# Editing a nanobody against an SCP2 domain-containing protein

The target was an SCP2 domain-containing protein from Pseudomonadota, and the sequence used may represent a single domain of it.

Target sequence: MAVVDAMGDWGHRWVTTQATMAHLDVKLLMWNMRRKINPDPMPRRRSIIQIIYRDLSLQSRNWWLIAEPGRDVDLCLVDPGFDVDLYITTDLRTMTEVWMGYRPIAGAIDGGSLVLVGNRELEATFQTWLGASRYAAMEKCVA

Starting nanobody (VHH): DVQLQASGGGSVQAGGSLRLSCVASQNLDSFIFIGWYRQVPGSQRERVALIQDDGADLAGSVEGRFTISRDNAKNSIYLQMNNLKPEDSAVYYCRALSRGLYWGQGTQVTVSS

The two are predicted to dock like this:
Amino acid sequence: MAVVDAMGDWGHRWVTTQATMAHLDVKLLMWNMRRKINPDPMPRRRSIIQIIYRDLSLQSRNWWLIAEPGRDVDLCLVDPGFDVDLYITTDLRTMTEVWMGYRPIAGAIDGGSLVLVGNRELEATFQTWLGASRYAAMEKCVA
Amino acid sequence: DVQLQASGGGSVQAGGSLRLSCVASQNLDSFIFIGWYRQVPGSQRERVALIQDDGADLAGSVEGRFTISRDNAKNSIYLQMNNLKPEDSAVYYCRALSRGLYWGQGTQVTVSS
């Protein structure tokens, strides 16, 4: 069982759990990803991104990110009513591994476990605006 | 390449009913979602109803009046629209997501008061 180090950071416990015998938790992943979104390469207008986790039940699979210039990214569990600029279809394990740096984004796309459909600028800059867990480089050393 | 053929639009008095059909060129189970969107000129397209797997999700404005259904053998989905109101007047589009986002040609629904 992975051990939480002395850092006391919830993010490290999350990463360690994923590395050993992780309980994949879509709510925790989405909350953390939302906070780490880098808006710099995103369009200078509202962007609506829908993430669909095909492996989850209908009640838990659909998530909306609302990114506006100069504002924090909003996370919605209910359709916000706006037209979607980018659909991301994936499974919870793939998105978790990509965000934590365990799996290259290009490999997940080529393998078909991560599919982006929509606005080309959002597709092309996905790796940059998604951000990454600050623990991505650290976790390869956890036993 | 996915083709979606929508039909069944027309004119009807308020309180009336219409049934829209959309025939897909491939098996419905190959889609992440398939459903109906509508657009009034000058506005964004809005979701009306969609199917993901065996679940249906309807917009609040049409819940209780519209139902969406599927026939896998015919690669078709249907939108039964009951108790139609003038604000339901729009161009209705069949839309599906798989490895791409696909649209059908629109079908006009006009509801007279």

The site combined a strand surface, including target Ile52, Asn62, Tyr87, Thr89 and Val117, with loops bearing target Leu58, Arg61 and Asp79. At the start, the binder's CDR1 and CDR3 lay against the strands, CDR2 met target Leu58, Arg61 and Asn62, and framework Arg47 formed a salt bridge with target Asp79. Residues are numbered sequentially along each chain, without an antibody numbering scheme.

All structures and outcomes here are a model's predictions, plausible but unverified by experiment. In each round a script made an edit to the parent sequence, meaning the best design up to that point.

## Round 1: p.Gly55Asp

The CDR2 edit p.Gly55Asp left predicted binding essentially unchanged. Binder Gly55 had only grazed target Leu58, whereas the aspartate rested against it and formed a salt bridge with target Arg61. Binder Gln52 also gained a backbone hydrogen bond to that arginine. Since binder Asp53 already paired with it in the parent sequence, another carboxylate may have had little to add. The edit was not kept.

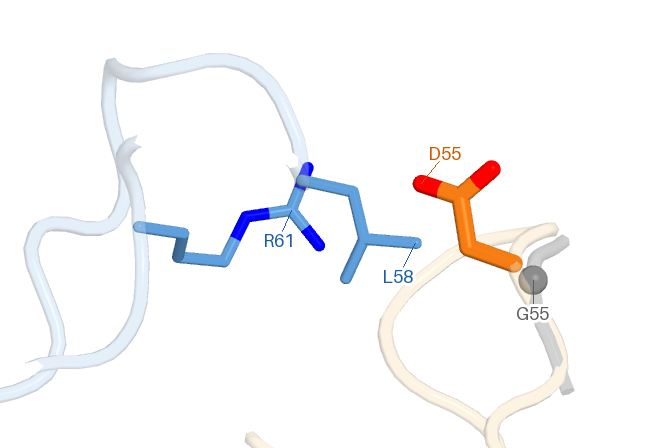
Binder edit p.Gly55Asp, with the old residue in gray, the new one in orange, and target Leu58 and Arg61 in blue. Each close-up shows one of several predicted models, with close polar atoms joined by dashes; only those that persist from model to model count as bonds in the text.

## Round 2: p.Gly100Gln

With p.Gly100Gln in CDR3, the nanobody was about as likely to bind as before, by the model. Glycine and glutamine both made only glancing contact with target Val117, so the longer polar side chain found no new partner. The parent sequence stayed the same.

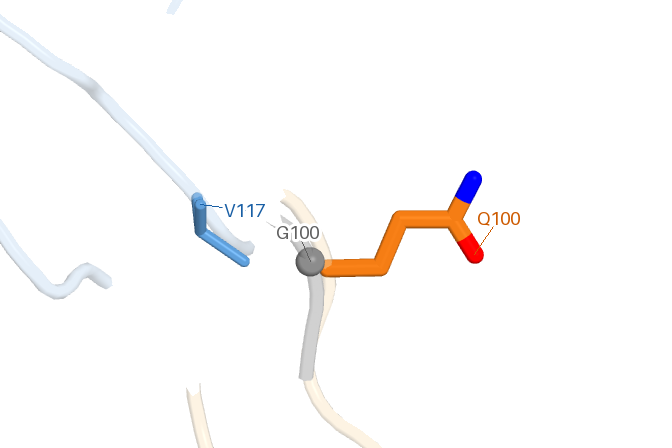
Binder edit p.Gly100Gln beside target Val117.

## Round 3: p.Asp53Gly

The modelled interface improved with p.Asp53Gly in CDR2, and this variant became the parent sequence. Binder Asp53 gave up its salt bridge to target Arg61, which the glycine hardly reached. Elsewhere, binder Arg95 in CDR3 gained a hydrogen bond to target Tyr87. Glycine permits backbone shapes that other residues resist, so it may have let the nanobody settle in a way that outweighed the lost charge pair.

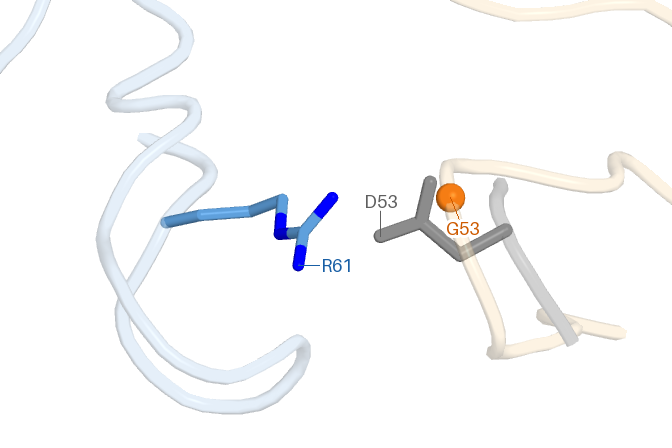
Binder edit p.Asp53Gly beside target Arg61.

## Round 4: p.Arg99Asp

Reversing a CDR3 charge with p.Arg99Asp brought a predicted loss, and the edit was dropped. Both side chains merely brushed target Val117, so the contacts did not explain the result. An effect on loop shape or longer-range electrostatics was possible.

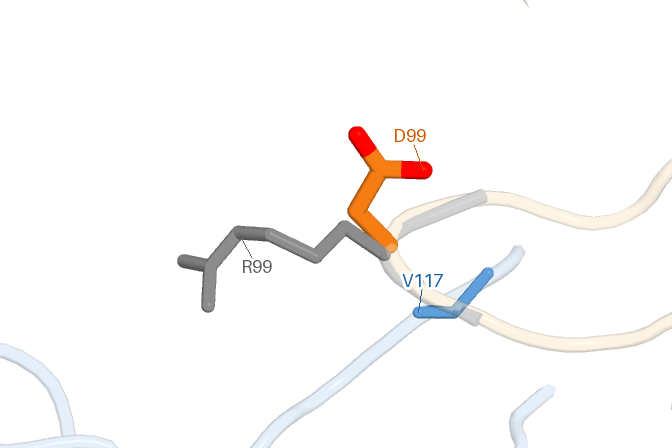
Binder edit p.Arg99Asp near target Val117.

## Round 5: p.Ile32Glu

In CDR1, p.Ile32Glu was predicted to destabilize the complex. Binder Ile32 had sat against target Ile52 and Thr89. Glutamate kept the threonine contact and formed a salt bridge with target Arg54, but lost the packing against target Ile52. The new charge pair apparently did not repay that nonpolar contact, perhaps because a carboxylate is costly to draw out of water. Isoleucine was retained.

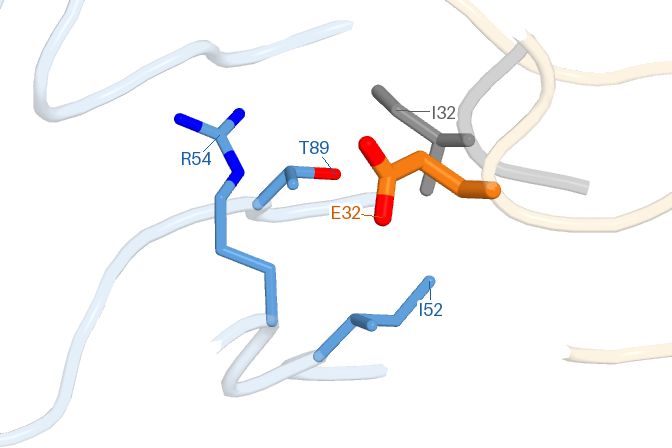
Binder edit p.Ile32Glu with target Ile52, Arg54 and Thr89.

## Round 6: p.Gly55Asn

The modelled interface deteriorated sharply with p.Gly55Asn, which was discarded. A faint contact between the binder's glycine and target Leu58 gave way to an equally faint one between asparagine and target Arg61. Binder Gln52 also lost its packing against target Leu58. The neutral amide may have disturbed CDR2 without offering the salt bridge that aspartate had made from this position.

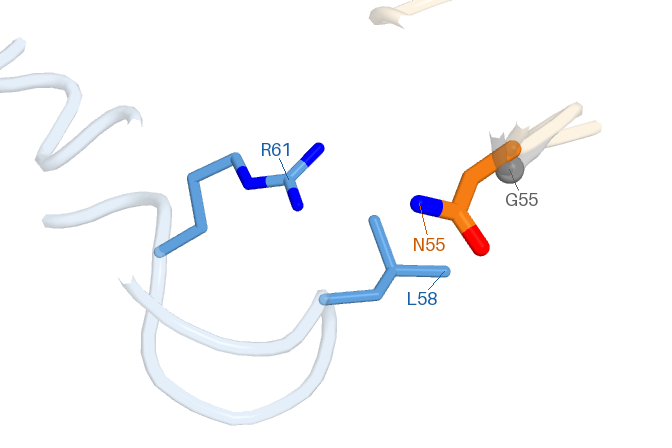
Binder edit p.Gly55Asn with target Leu58 and Arg61.

## Round 7: p.Gln52Glu

The variant carrying p.Gln52Glu in CDR2 was expected to be a weaker binder. Like the glutamine, glutamate lay against target Leu58 and hydrogen-bonded to target Asn62. It added packing and a salt bridge with target Arg61, while binder Arg45 gained a salt bridge to target Asp83. These additions did not account for the loss, though the cost of partly burying a charge might have. The parent sequence kept glutamine.

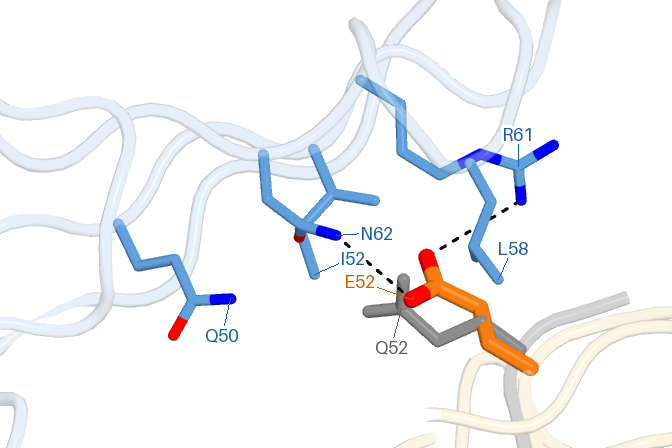
Binder edit p.Gln52Glu among target Gln50, Ile52, Leu58, Arg61 and Asn62.

## Round 8: p.Ile32Leu

A large predicted loss followed p.Ile32Leu in CDR1, and the edit was rejected. The binder's isoleucine had rested on target Ile52 and Thr89, but the leucine variant could not be placed reliably, leaving no new contacts to compare. The two side chains are equal in size and branch at different carbons, which suggested that shape mattered here as well as hydrophobicity.

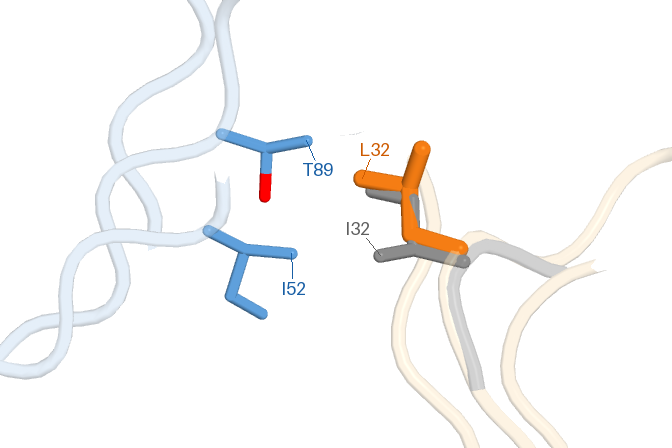
Binder edit p.Ile32Leu with target Ile52 and Thr89.

## Round 9: p.Phe33Asp

The CDR1 edit p.Phe33Asp was predicted to stabilize the complex, and it joined p.Asp53Gly in the parent sequence. The ring of binder Phe33 had leaned on target Ile52 and Tyr87, whereas aspartate only skimmed target Ile52. Lost packing offered no direct explanation for a gain. One possibility was that the bulky ring had hindered the fit of its neighbours against the strands.

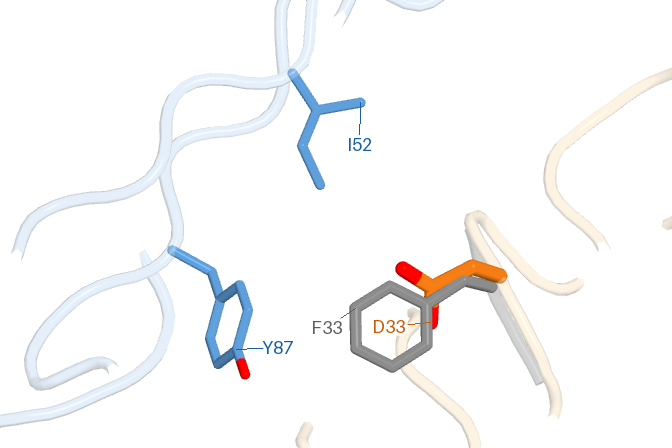
Binder edit p.Phe33Asp with target Ile52 and Tyr87.

## Round 10: p.Gln52Tyr

By the model, p.Gln52Tyr made the nanobody far less likely to bind. In the parent sequence, binder Gln52 packed against target Arg61, made a backbone hydrogen bond to it, and hydrogen-bonded to target Asn62. The tyrosine variant had no dependable bound arrangement. A rigid aromatic ring may have been too large for a space that suited a slender amide, and the edit was set aside.

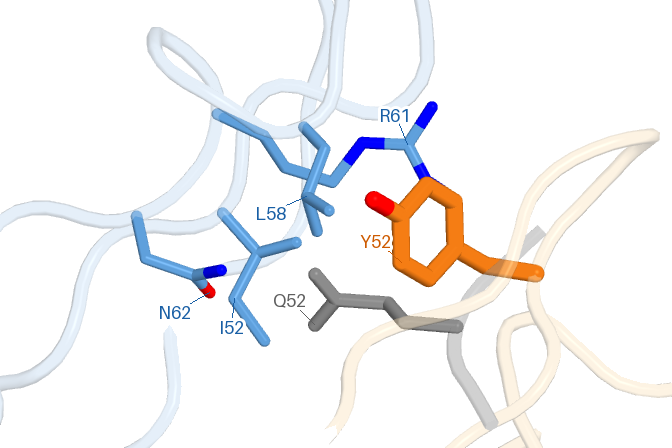
Binder edit p.Gln52Tyr among target Ile52, Leu58, Arg61 and Asn62.

## Round 11: p.Ile32Leu

Tried on the parent sequence that now carried Asp33, p.Ile32Leu again gave a large predicted loss and was not kept. Binder Ile32 had still been seated on target Ile52 and Thr89, and with leucine the nanobody's placement was once more uncertain. Removing the neighbouring ring had evidently not made this position more tolerant of leucine.

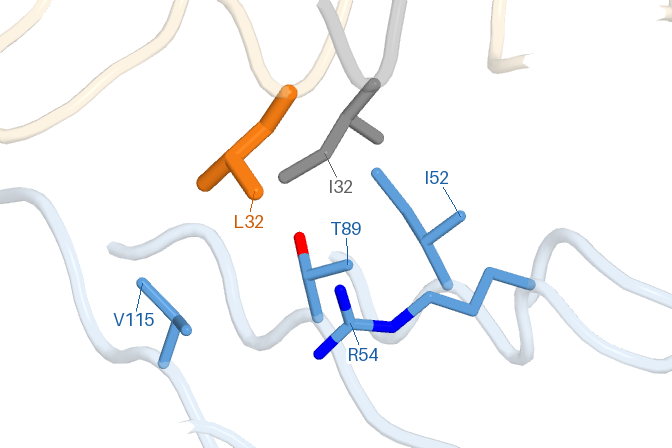
Binder edit p.Ile32Leu with target Ile52, Arg54, Thr89 and Val115.

## Round 12: p.Arg99Val

With p.Arg99Val in CDR3, the design was expected to be a much weaker binder. Binder Arg99 had lightly touched target Gly112, Val115 and Val117, and valine retained only the slight contact with the last. In CDR2, binder Asp54 lost a salt bridge to target Arg61, hinting at a wider shift, although the local contacts explained little. Arginine stayed, having fared better than both an acidic and a nonpolar replacement.

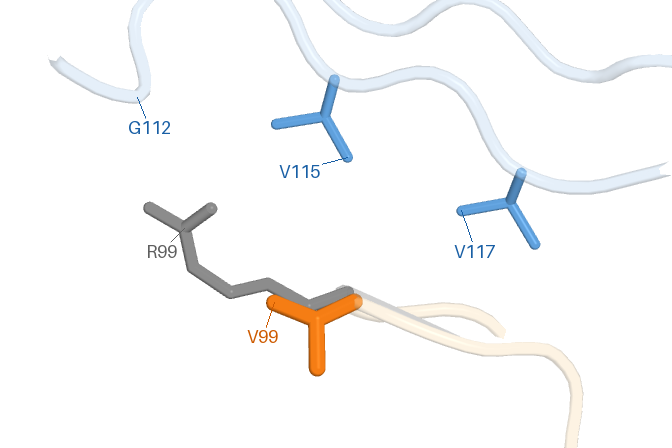
Binder edit p.Arg99Val near target Gly112, Val115 and Val117.

## Round 13: p.Gly55Asp

Applied to the current parent sequence, p.Gly55Asp produced a predicted gain and was carried forward. As in round 1, aspartate turned a marginal contact with target Leu58 into packing and formed a salt bridge with target Arg61. This time binder Asp54 lost its own bridge to that arginine, so position 55 may have been the better place for the charge.

The same edit had been neutral before p.Phe33Asp/p.Asp53Gly were present. Removal of the competing binder Asp53 was a plausible reason for the difference, but no variant separated the influence of those two earlier edits on this one.

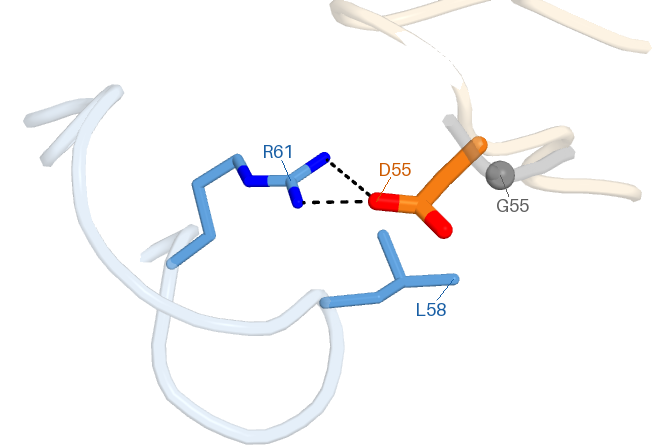
Binder edit p.Gly55Asp with target Leu58 and Arg61.

## Round 14: p.Leu101Tyr

The CDR3 edit p.Leu101Tyr was predicted to destabilize the complex severely, so leucine remained. Binder Leu101 had lain against the ring of target Tyr87, and the model found no trustworthy placement for the variant. A larger, more polar side chain may have fitted poorly where a compact aliphatic one had sat.

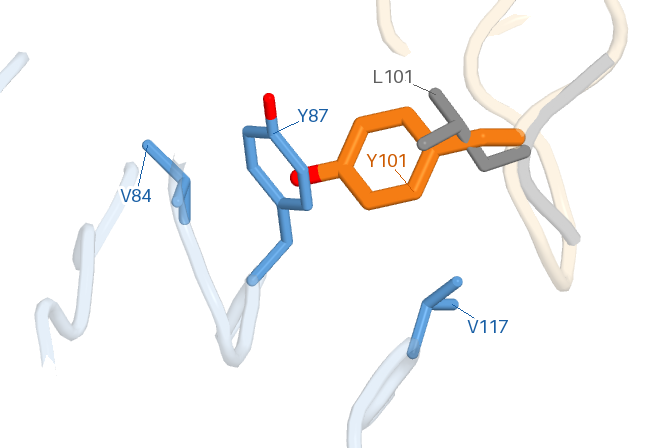
Binder edit p.Leu101Tyr, laid onto the parent sequence's pose, with target Val84, Tyr87 and Val117.

## Round 15: p.Leu97Phe

After p.Leu97Phe, also in CDR3, the modelled interface deteriorated greatly, and the edit was dropped. Binder Leu97 had nestled against target Tyr87 and Val117, while the variant's position was too uncertain for its contacts to be read. Phenylalanine is also hydrophobic, so its bulk or flat shape was the likelier difficulty.

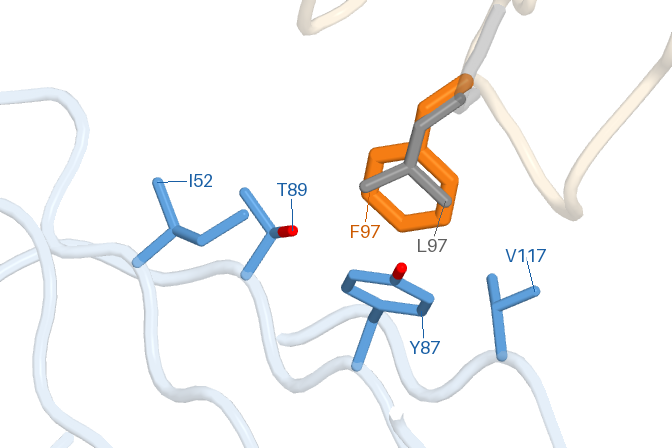
Binder edit p.Leu97Phe, laid onto the parent sequence's pose, with target Ile52, Tyr87, Thr89 and Val117.

## The final design

The best design came from round 13 and carried p.Phe33Asp/p.Asp53Gly/p.Gly55Asp. It was expected to be a much stronger binder than the starting nanobody, and its interface was predicted with confidence.

Final sequence: DVQLQASGGGSVQAGGSLRLSCVASQNLDSFIDIGWYRQVPGSQRERVALIQGDDADLAGSVEGRFTISRDNAKNSIYLQMNNLKPEDSAVYYCRALSRGLYWGQGTQVTVSS

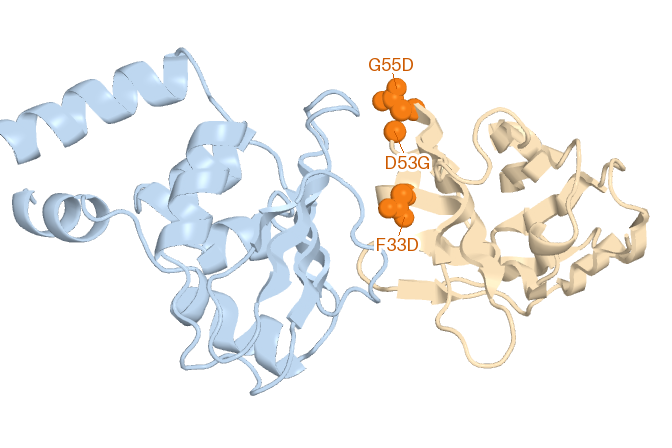
The whole final complex, with the target in pale blue, the binder in pale orange, and side chains that differ from the start as orange spheres.

## What this target wants from a binder

On the strands, the predictions favored aliphatic side chains of a particular shape: binder Ile32 against target Ile52 and Thr89, binder Leu97 against target Tyr87 and Val117, and binder Leu101 against that same tyrosine. Binder Arg95 supplemented them with a hydrogen bond to target Tyr87.

Around target Leu58, Arg61 and Asn62, they favored a neutral, hydrogen-bonding glutamine at binder position 52 and glycine at 53. Aspartate at 55 helped once binder Gly53 and Asp33 were in place. The final model also had binder Asp57 against target Leu58, binder Gln44 against target Asp83, and binder Arg47 paired with target Asp79, though no edit tested these positions.

The predictions argued against aromatic replacements at binder positions 52, 97 and 101, leucine or glutamate at 32, and asparagine at 55. They preferred aspartate to phenylalanine at 33 and favored keeping Arg99, although neither preferred residue made much contact. A new salt bridge was not enough on its own, and the model disfavored gaining one at the expense of the binder's nonpolar Ile32 or neutral Gln52.